Target, an arylamine N-acetyltransferase from Actinomycetes: MSGIDISAYLARLGLPAAPPSAEALAALHAAHVERVPFETLDRPPGIDPRRSLTRIVGQGRGGVCYHLNGAFHLLLRELGYRVGMHAAGVQSGYNPNPVGANGTHNVLTVSGLPAPGNPGGRWILDVGSGEGFHRPLPLAPGTYTQGPFTYRVRPSEATPGGWRVDYDRLESCSGVDFTLEEATTEQFAATFDRLADQEMSIFFVYGWVKRHHATGFDELIGCQLSAVGPAGRTTRTLTTAEDYLAALSQIFGLTLPHLTDEERHGIWERFHHIWTTRDFRKDMFPAGNRRHRPQGDRNRELSPQ

Starting design, a 71-residue minibinder: DDLDEKFADPARRMIQLIMAFLQWFGQKNSGDPGPPPKLDRPPTEDDFDDFAKRIKKQYPDSKPDHDMLDQ

Co-folded model of the target and the binder:
Amino acid sequence: MSGIDISAYLARLGLPAAPPSAEALAALHAAHVERVPFETLDRPPGIDPRRSLTRIVGQGRGGVCYHLNGAFHLLLRELGYRVGMHAAGVQSGYNPNPVGANGTHNVLTVSGLPAPGNPGGRWILDVGSGEGFHRPLPLAPGTYTQGPFTYRVRPSEATPGGWRVDYDRLESCSGVDFTLEEATTEQFAATFDRLADQEMSIFFVYGWVKRHHATGFDELIGCQLSAVGPAGRTTRTLTTAEDYLAALSQIFGLTLPHLTDEERHGIWERFHHIWTTRDFRKDMFPAGNRRHRPQGDRNRELSPQ
Amino acid sequence: DDLDEKFADPARRMIQLIMAFLQWFGQKNSGDPGPPPKLDRPPTEDDFDDFAKRIKKQYPDSKPDHDMLDQ
């Protein structure tokens, strides 16, 4: 298919081509969450899956959920899998209520791959969260272990007719709800723009990088690098461009090969400055709405746009 | 080790609280679950303080530190 470089994508994942199977799918998912991180080091102008794939393969980048699951959806289709995309919502750990399948996230499903422990042959996939689950989960009620992590799959209460994955207790989010209705990437375009400007703006302010592996998570927020696993969390602050860029390439697989040395150093300078001057209350409110609202702003809100 | 399960890193806890707040604010202004609605207005500092009070009531022993919220 024009514009899809499957061999280069598989090379990024460190995997050979293989026919569709549950085993091959698990290898693809595991490699993807380990080697193609969730990251907000820049803000792509959109979520088109072909552009996302080009950024991942040709620029050594990752992205947010729509970029990652969008590109992975294309890869799986080209490899011959029966893959669907679905609206989802990830419940943050301090939010007492699930958000339902409100489209603030997306997940994938693959069908037609029965295996021991999953005779129905449908699988839940998500390479777009930076945490979540390392390998596909059965789309069937149950409790499943993956290394030190435990996940529960069940019908969604917040999304009738949909499903829920309860995440392991070590994860920062509580779980994800999703519908089984088919979705396309275009359905999320307006949502991505809103999220990037509002609900997820803090991700882009500090520069988040996250990846999952078999026994834990690695996380870089601003200059703070953490490793999380069953033994606990270790955290250290990166204080040099050398250490920061080495973490991006060696831990997170962000090689950035078409950037100059000056451009890569500029990423460090931006996020180091933001982290060392951080003010969480100011930073969580974009400049246009960080302060209390003057009388003029209140009048503007009463005038329809 | 800088971290154990009994005492989470303060910066990480604040960021988790901010993420939860922004998500909760979207729910509060949207009504029912489903495709995300257009927000009526941007969130404010008062909205965050209201959310923080709710979290303090909901999770008294595991709630974010108030001193951390003022940083």

The site combines a hydrophobic surface (target Ile202, Phe203, Trp208, Ile221, Trp275, Phe280 and Met284) with a loop carrying Ser92, Tyr94 and Asn95. Charged residues, including Glu219, Arg233 and Arg281, lie alongside. The binder's second helix makes most of the starting contacts, and its third helix meets Arg281. Throughout, residues numbered up to 71 are the binder's and higher numbers are the target's.

All structures and binding outcomes here are computed predictions, not experimental measurements. Each variant is compared with the parent sequence, the best design up to that point.

## Variant 1: positions 21 and 51

With Phe21 to Met and Phe51 to Leu, the variant ranks far lower and is discarded. In the parent sequence, Phe21 on the second helix rests against target Met284 and Phe285, while Phe51 on the third has no consistent target contact. The variant cannot be placed reliably. Losing these rings could weaken the interface, the binder's own fold, or both.

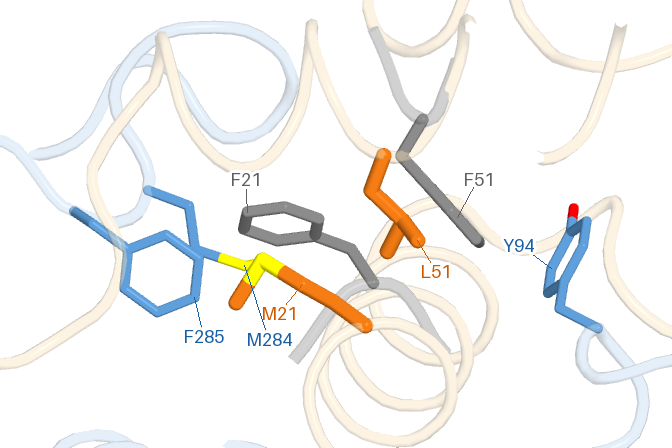
Phe21 to Met and Phe51 to Leu, with target Tyr94, Met284 and Phe285; old side chains are gray, new ones orange and target residues blue. Throughout, dashed lines are the polar contacts of just the one model drawn; only those that persist from model to model count as bonds in the text.

## Variant 2: position 22

Leu22 to Phe is predicted to bind more tightly and becomes the parent sequence. On the second helix, Leu22 lies against target Glu199. Phenylalanine keeps that contact and also reaches Met284, so the larger ring probably covers more hydrophobic surface. Binder Ile15 gains contact with Phe203, although Leu69 loses its backbone hydrogen bond to Arg281.

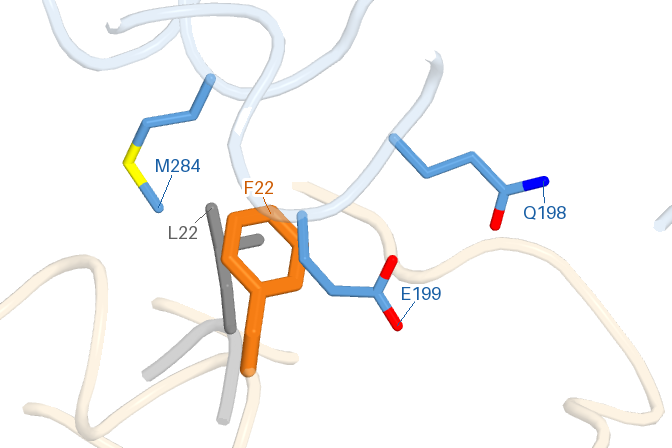
Leu22 to Phe, with target Gln198, Glu199 and Met284.

## Variant 3: positions 8 and 15

Ala8 to Trp with Ile15 to Leu comes out far behind in the prediction, and neither is kept. Ala8 is a loop residue with no regular target contact, whereas Ile15 sits among target Phe203, Trp208 and Ile221. No dependable binding arrangement emerges. The bulky tryptophan may be hard to accommodate, or leucine's different branching may fit poorly.

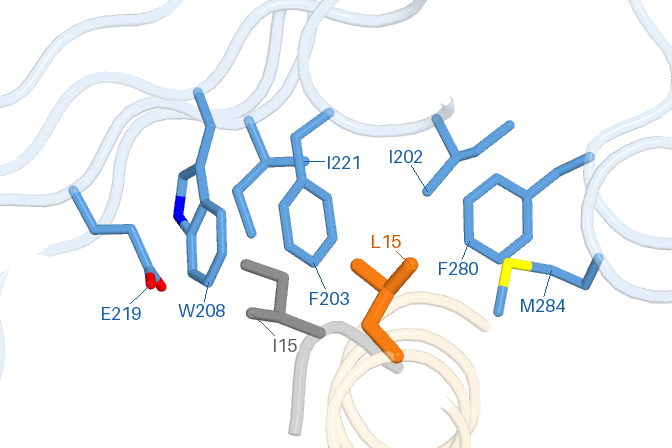
Ile15 to Leu, with target residues including Phe203, Trp208 and Ile221.

## Variant 4: positions 12 and 71

Arg12 to Pro and Gln71 to Met together score below the parent sequence, which stays. Arg12, early in the second helix, forms a salt bridge with target Glu131 and a hydrogen bond to the Leu170 backbone. Proline can do neither and instead touches Gln224 and Trp275. At the binder's end, position 71 loses a marginal contact with Arg278. The binder shifts, separating Ile15 from Ile221 and Gln16 from Ser92, which may outweigh the packing gained.

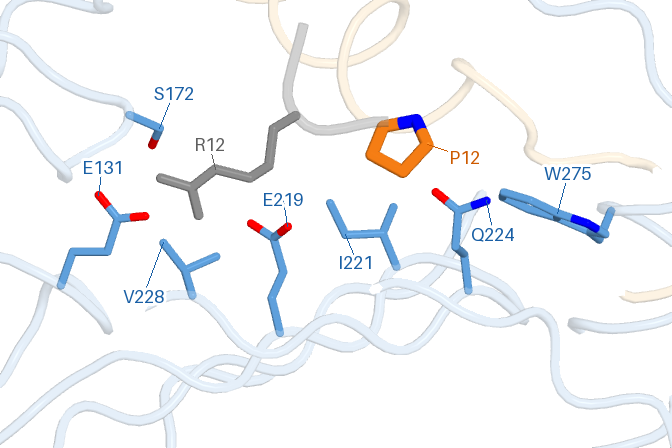
Arg12 to Pro, with target residues including Glu131, Gln224 and Trp275.

## Variant 5: positions 7 and 43

The pair Phe7 to Ile and Pro43 to Asn is far inferior by the score and is dropped. Both lie in binder loops: Phe7 against target Gly93, Tyr94 and Ser172, and Pro43 against Phe285. The variant's placement is uncertain. Isoleucine lacks the broad aromatic face, and asparagine is more polar and flexible than proline, so either could be responsible.

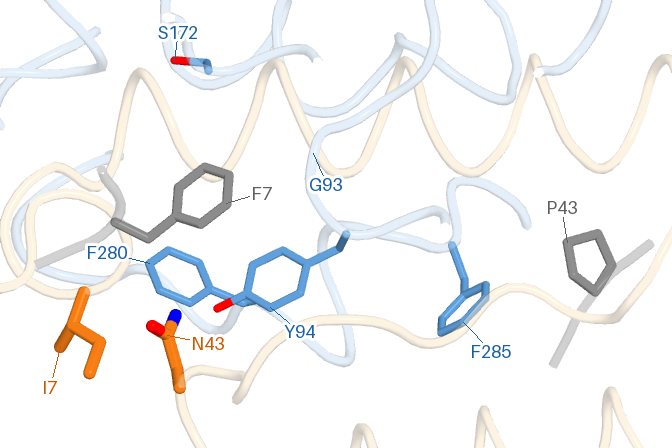
Phe7 to Ile and Pro43 to Asn, laid onto the parent's pose, with target Gly93, Tyr94, Ser172, Phe280 and Phe285.

## Variant 6: position 15

Ile15 to Met ranks far lower and is not adopted. The model no longer settles on a position for the binder. In this parent sequence, isoleucine's compact, branched shape may suit target Phe203, Trp208 and Ile221 better than a flexible chain, though there are no reliable new contacts to confirm this.

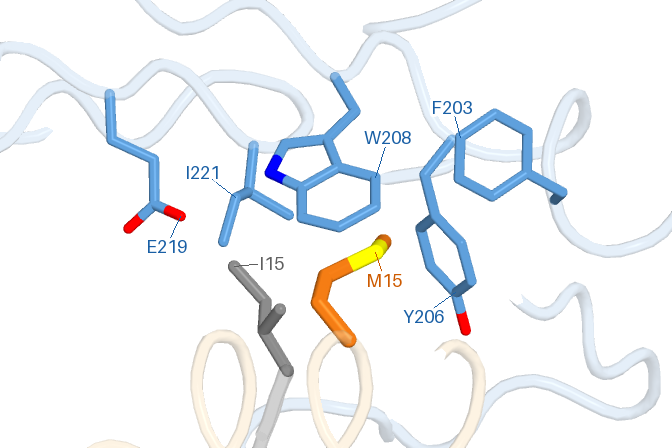
Ile15 to Met, with target residues including Phe203, Trp208 and Ile221.

## Variant 7: positions 9 and 13

Asp9 to Leu with Arg13 to Thr scores about level, leaving the parent sequence in place. Loop residue Asp9 hydrogen-bonds to target Gln224 and Ser226 but sits near the like-charged Glu219. Leucine removes both the bonds and the repulsion, which may cancel out. On the second helix, Thr13 contacts Tyr94 as arginine did. The binder shifts, bringing Pro10 against Arg233.

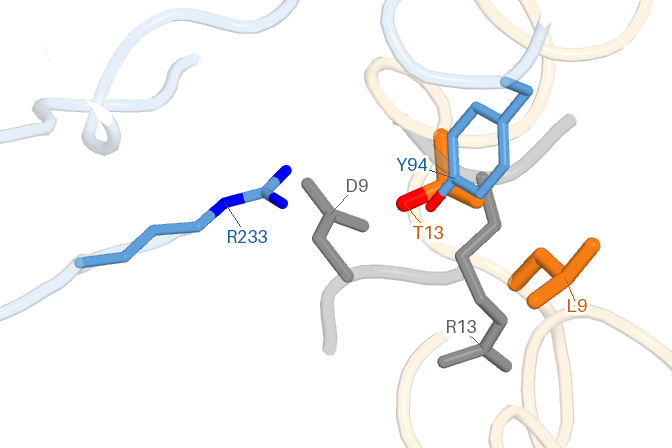
Asp9 to Leu and Arg13 to Thr, with the old binder laid onto the new pose, near target Tyr94 and Arg233.

## Variant 8: positions 6 and 49

Combining Lys6 to Gln with Asp49 to Val gives weaker predicted binding, so both are set aside. Lys6, on the first helix, hydrogen-bonds to the backbone of target Glu171 and touches Ser172; glutamine keeps neither contact. On the third helix, Asp49 forms a salt bridge with Arg281, which valine only grazes. The binder moves, plausibly because polar anchors are lost at separate parts of the site.

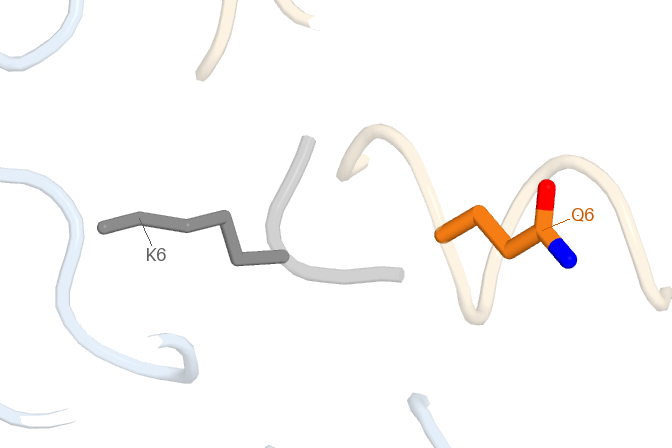
Lys6 to Gln, with the old binder laid onto the new pose and no target residue near enough to draw.

## Variant 9: positions 14 and 68

Met14 to Gln and Met68 to Glu put the variant far behind in the prediction, and it is rejected. Met14 on the second helix leans on target Phe280, while Met68 on the fourth has no lasting target contact. No trustworthy complex is modelled. A polar amide may suit the aromatic surface poorly, and the glutamate could also disturb the binder's own packing.

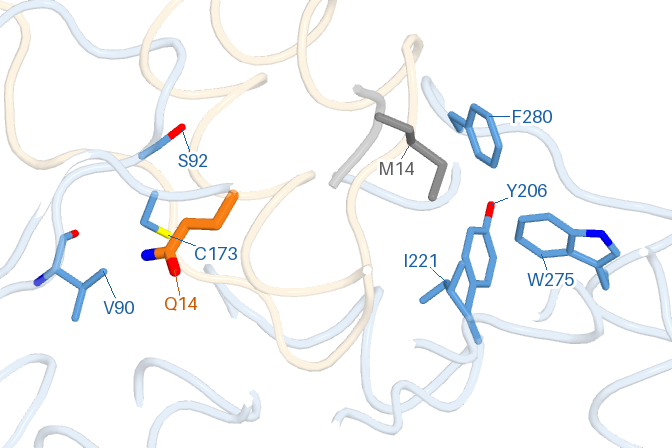
Met14 to Gln, laid onto the parent's pose, with target residues including Tyr206, Trp275 and Phe280.

## Variant 10: positions 3 and 44

A variant carrying Leu3 to Trp and Thr44 to Met scores far below the parent sequence and goes no further. Leu3 on the first helix only brushes target Gly93, as loop residue Thr44 does Phe285. With the larger side chains, the binder has no well-defined placement. Such light original contacts do not explain the size of the drop.

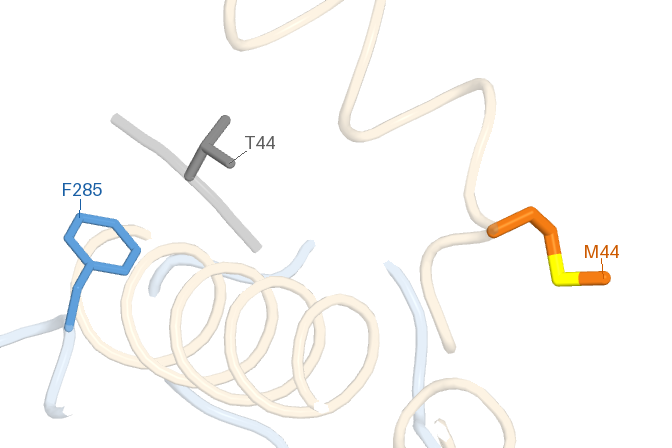
Thr44 to Met, laid onto the parent's pose, with target Phe285.

## Variant 11: positions 12 and 34

Arg12 to Thr with Gly34 to Ser ranks higher, and both mutations enter the parent sequence. Position 12 gives up target Glu131, Leu170 and Ser172, and its new hydroxyl group hydrogen-bonds to Glu219 and Arg233. Binder Lys6 also gains a backbone hydrogen bond to Arg233, and Arg13 a hydrogen bond to Tyr94. Loop position 34 has no persistent target contact before or after. Threonine, which offers hydrogen bonds that proline could not, is the likelier contributor, but it is not tested alone.

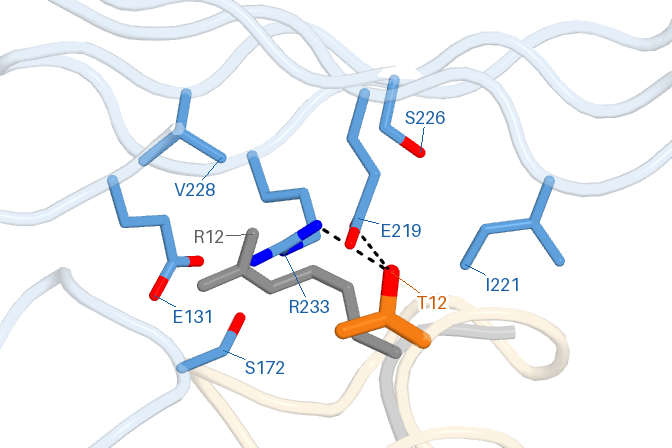
Arg12 to Thr, with target residues including Glu131, Glu219 and Arg233.

## Variant 12: positions 2 and 35

With Asp2 to Glu and Pro35 to Ala, predicted binding is much weaker, and the parent sequence stands. Asp2 on the first helix forms a salt bridge with target Arg169, which glutamate loses despite its identical charge. Alanine likewise loses loop residue Pro35's contact with Asn102. The binder shifts, drawing Ala11 away from Ile221 and Gln224. Side-chain reach, loop stiffness or both may matter.

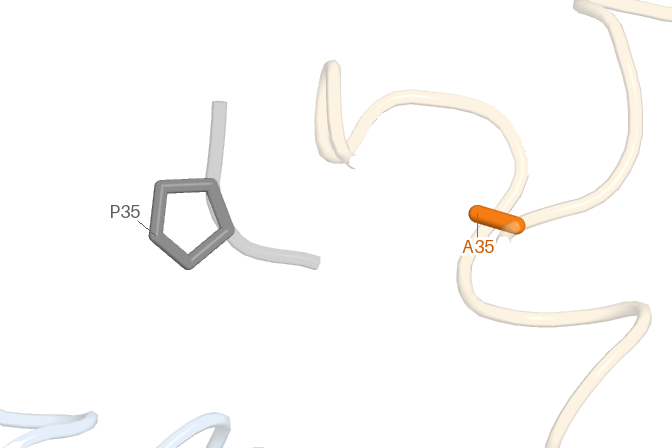
Pro35 to Ala, with the old binder laid onto the new pose and no target residue close enough to show.

## Variant 13: position 16

Gln16 to Asn is far inferior by the score and is not carried forward. From the second helix, glutamine hydrogen-bonds to target Ser92 and the Gly93 backbone and touches Tyr94 and Ser172. Asparagine retains only the Tyr94 contact, and the binder shifts. The amide is the same but its arm is one carbon shorter, suggesting that reach into this loop is critical.

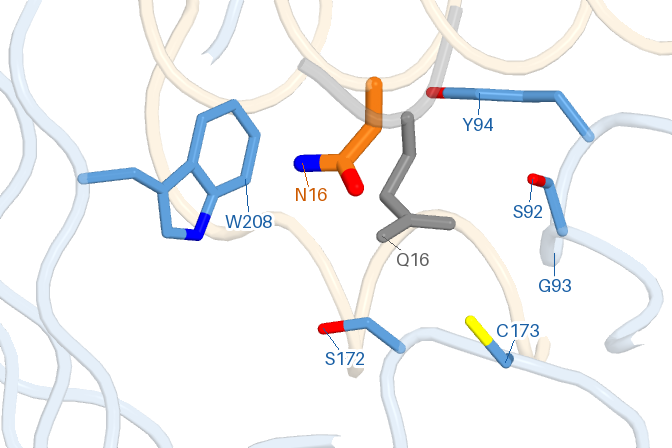
Gln16 to Asn, with target residues including Ser92, Gly93, Tyr94 and Ser172.

## Variant 14: positions 15 and 65

Ile15 to Met with Asp65 to Thr comes out ahead in the prediction, and both are kept. Met15 contacts target Phe203, Trp208 and Ile221, as isoleucine did. Thr65, on the fourth helix, preserves aspartate's hydrogen bond and packing with Tyr94, without the charge. Binder Glu45 exchanges its Arg281 salt bridge for contacts with Arg290 and Arg291, while Thr12 loses its bond to Arg233.

Methionine alone ranked far lower in variant 6, so its effect appears to depend on context. Thr65 or the intervening mutations at 12 and 34 may make the difference; the contacts do not say which.

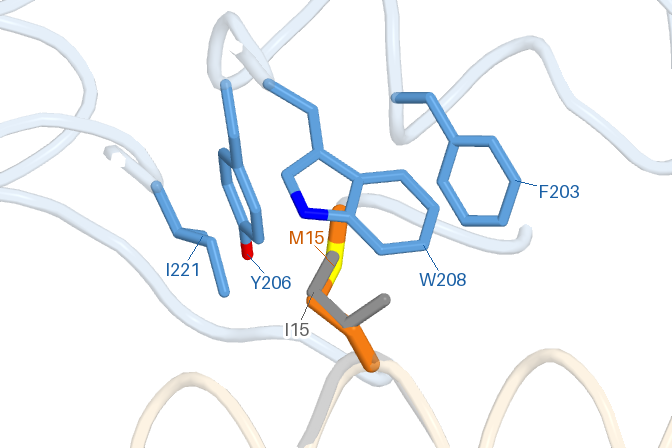
Ile15 to Met, with target Phe203, Tyr206, Trp208 and Ile221.

## The resulting design

Variant 14 is the best overall. It ranks far higher than the start, has a confidently modelled interface, and carries Arg12 to Thr, Ile15 to Met, Leu22 to Phe, Gly34 to Ser and Asp65 to Thr.

Final sequence: DDLDEKFADPATRMMQLIMAFFQWFGQKNSGDPSPPPKLDRPPTEDDFDDFAKRIKKQYPDSKPTHDMLDQ

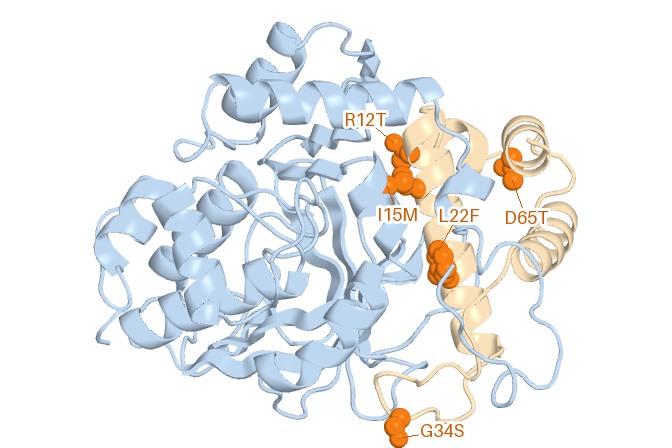
The final complex, with the target pale blue, the binder pale orange and side chains that differ from the start as orange spheres.

## What the target wants

The predictions favor a second helix that presents nonpolar side chains at 14, 15, 18, 21 and 22 to the target's hydrophobic surface. Phenylalanine at 22, reaching Met284, is the only improvement traced to a single mutation. Position 15 takes isoleucine or methionine depending on the surrounding sequence.

They also favor polar groups of the right length. Gln16 should reach target Ser92 and Gly93, beside the untested hydrogen bonds of Gln23. Paired mutations give less direct support for threonine at 12 facing Glu219, threonine at 65 and an aromatic ring at 7 near Tyr94, and an acid at 49 facing Arg281 and Arg291.

Avoid shortening Gln16. Be wary of proline at 12, a polar residue at 14, losing the rings at 7 and 21, replacing Pro35 or Pro43, and adding tryptophan at 3 or 8, though each ranks lower only as part of a pair. In these models, even conservative substitutions can unsettle the whole interface.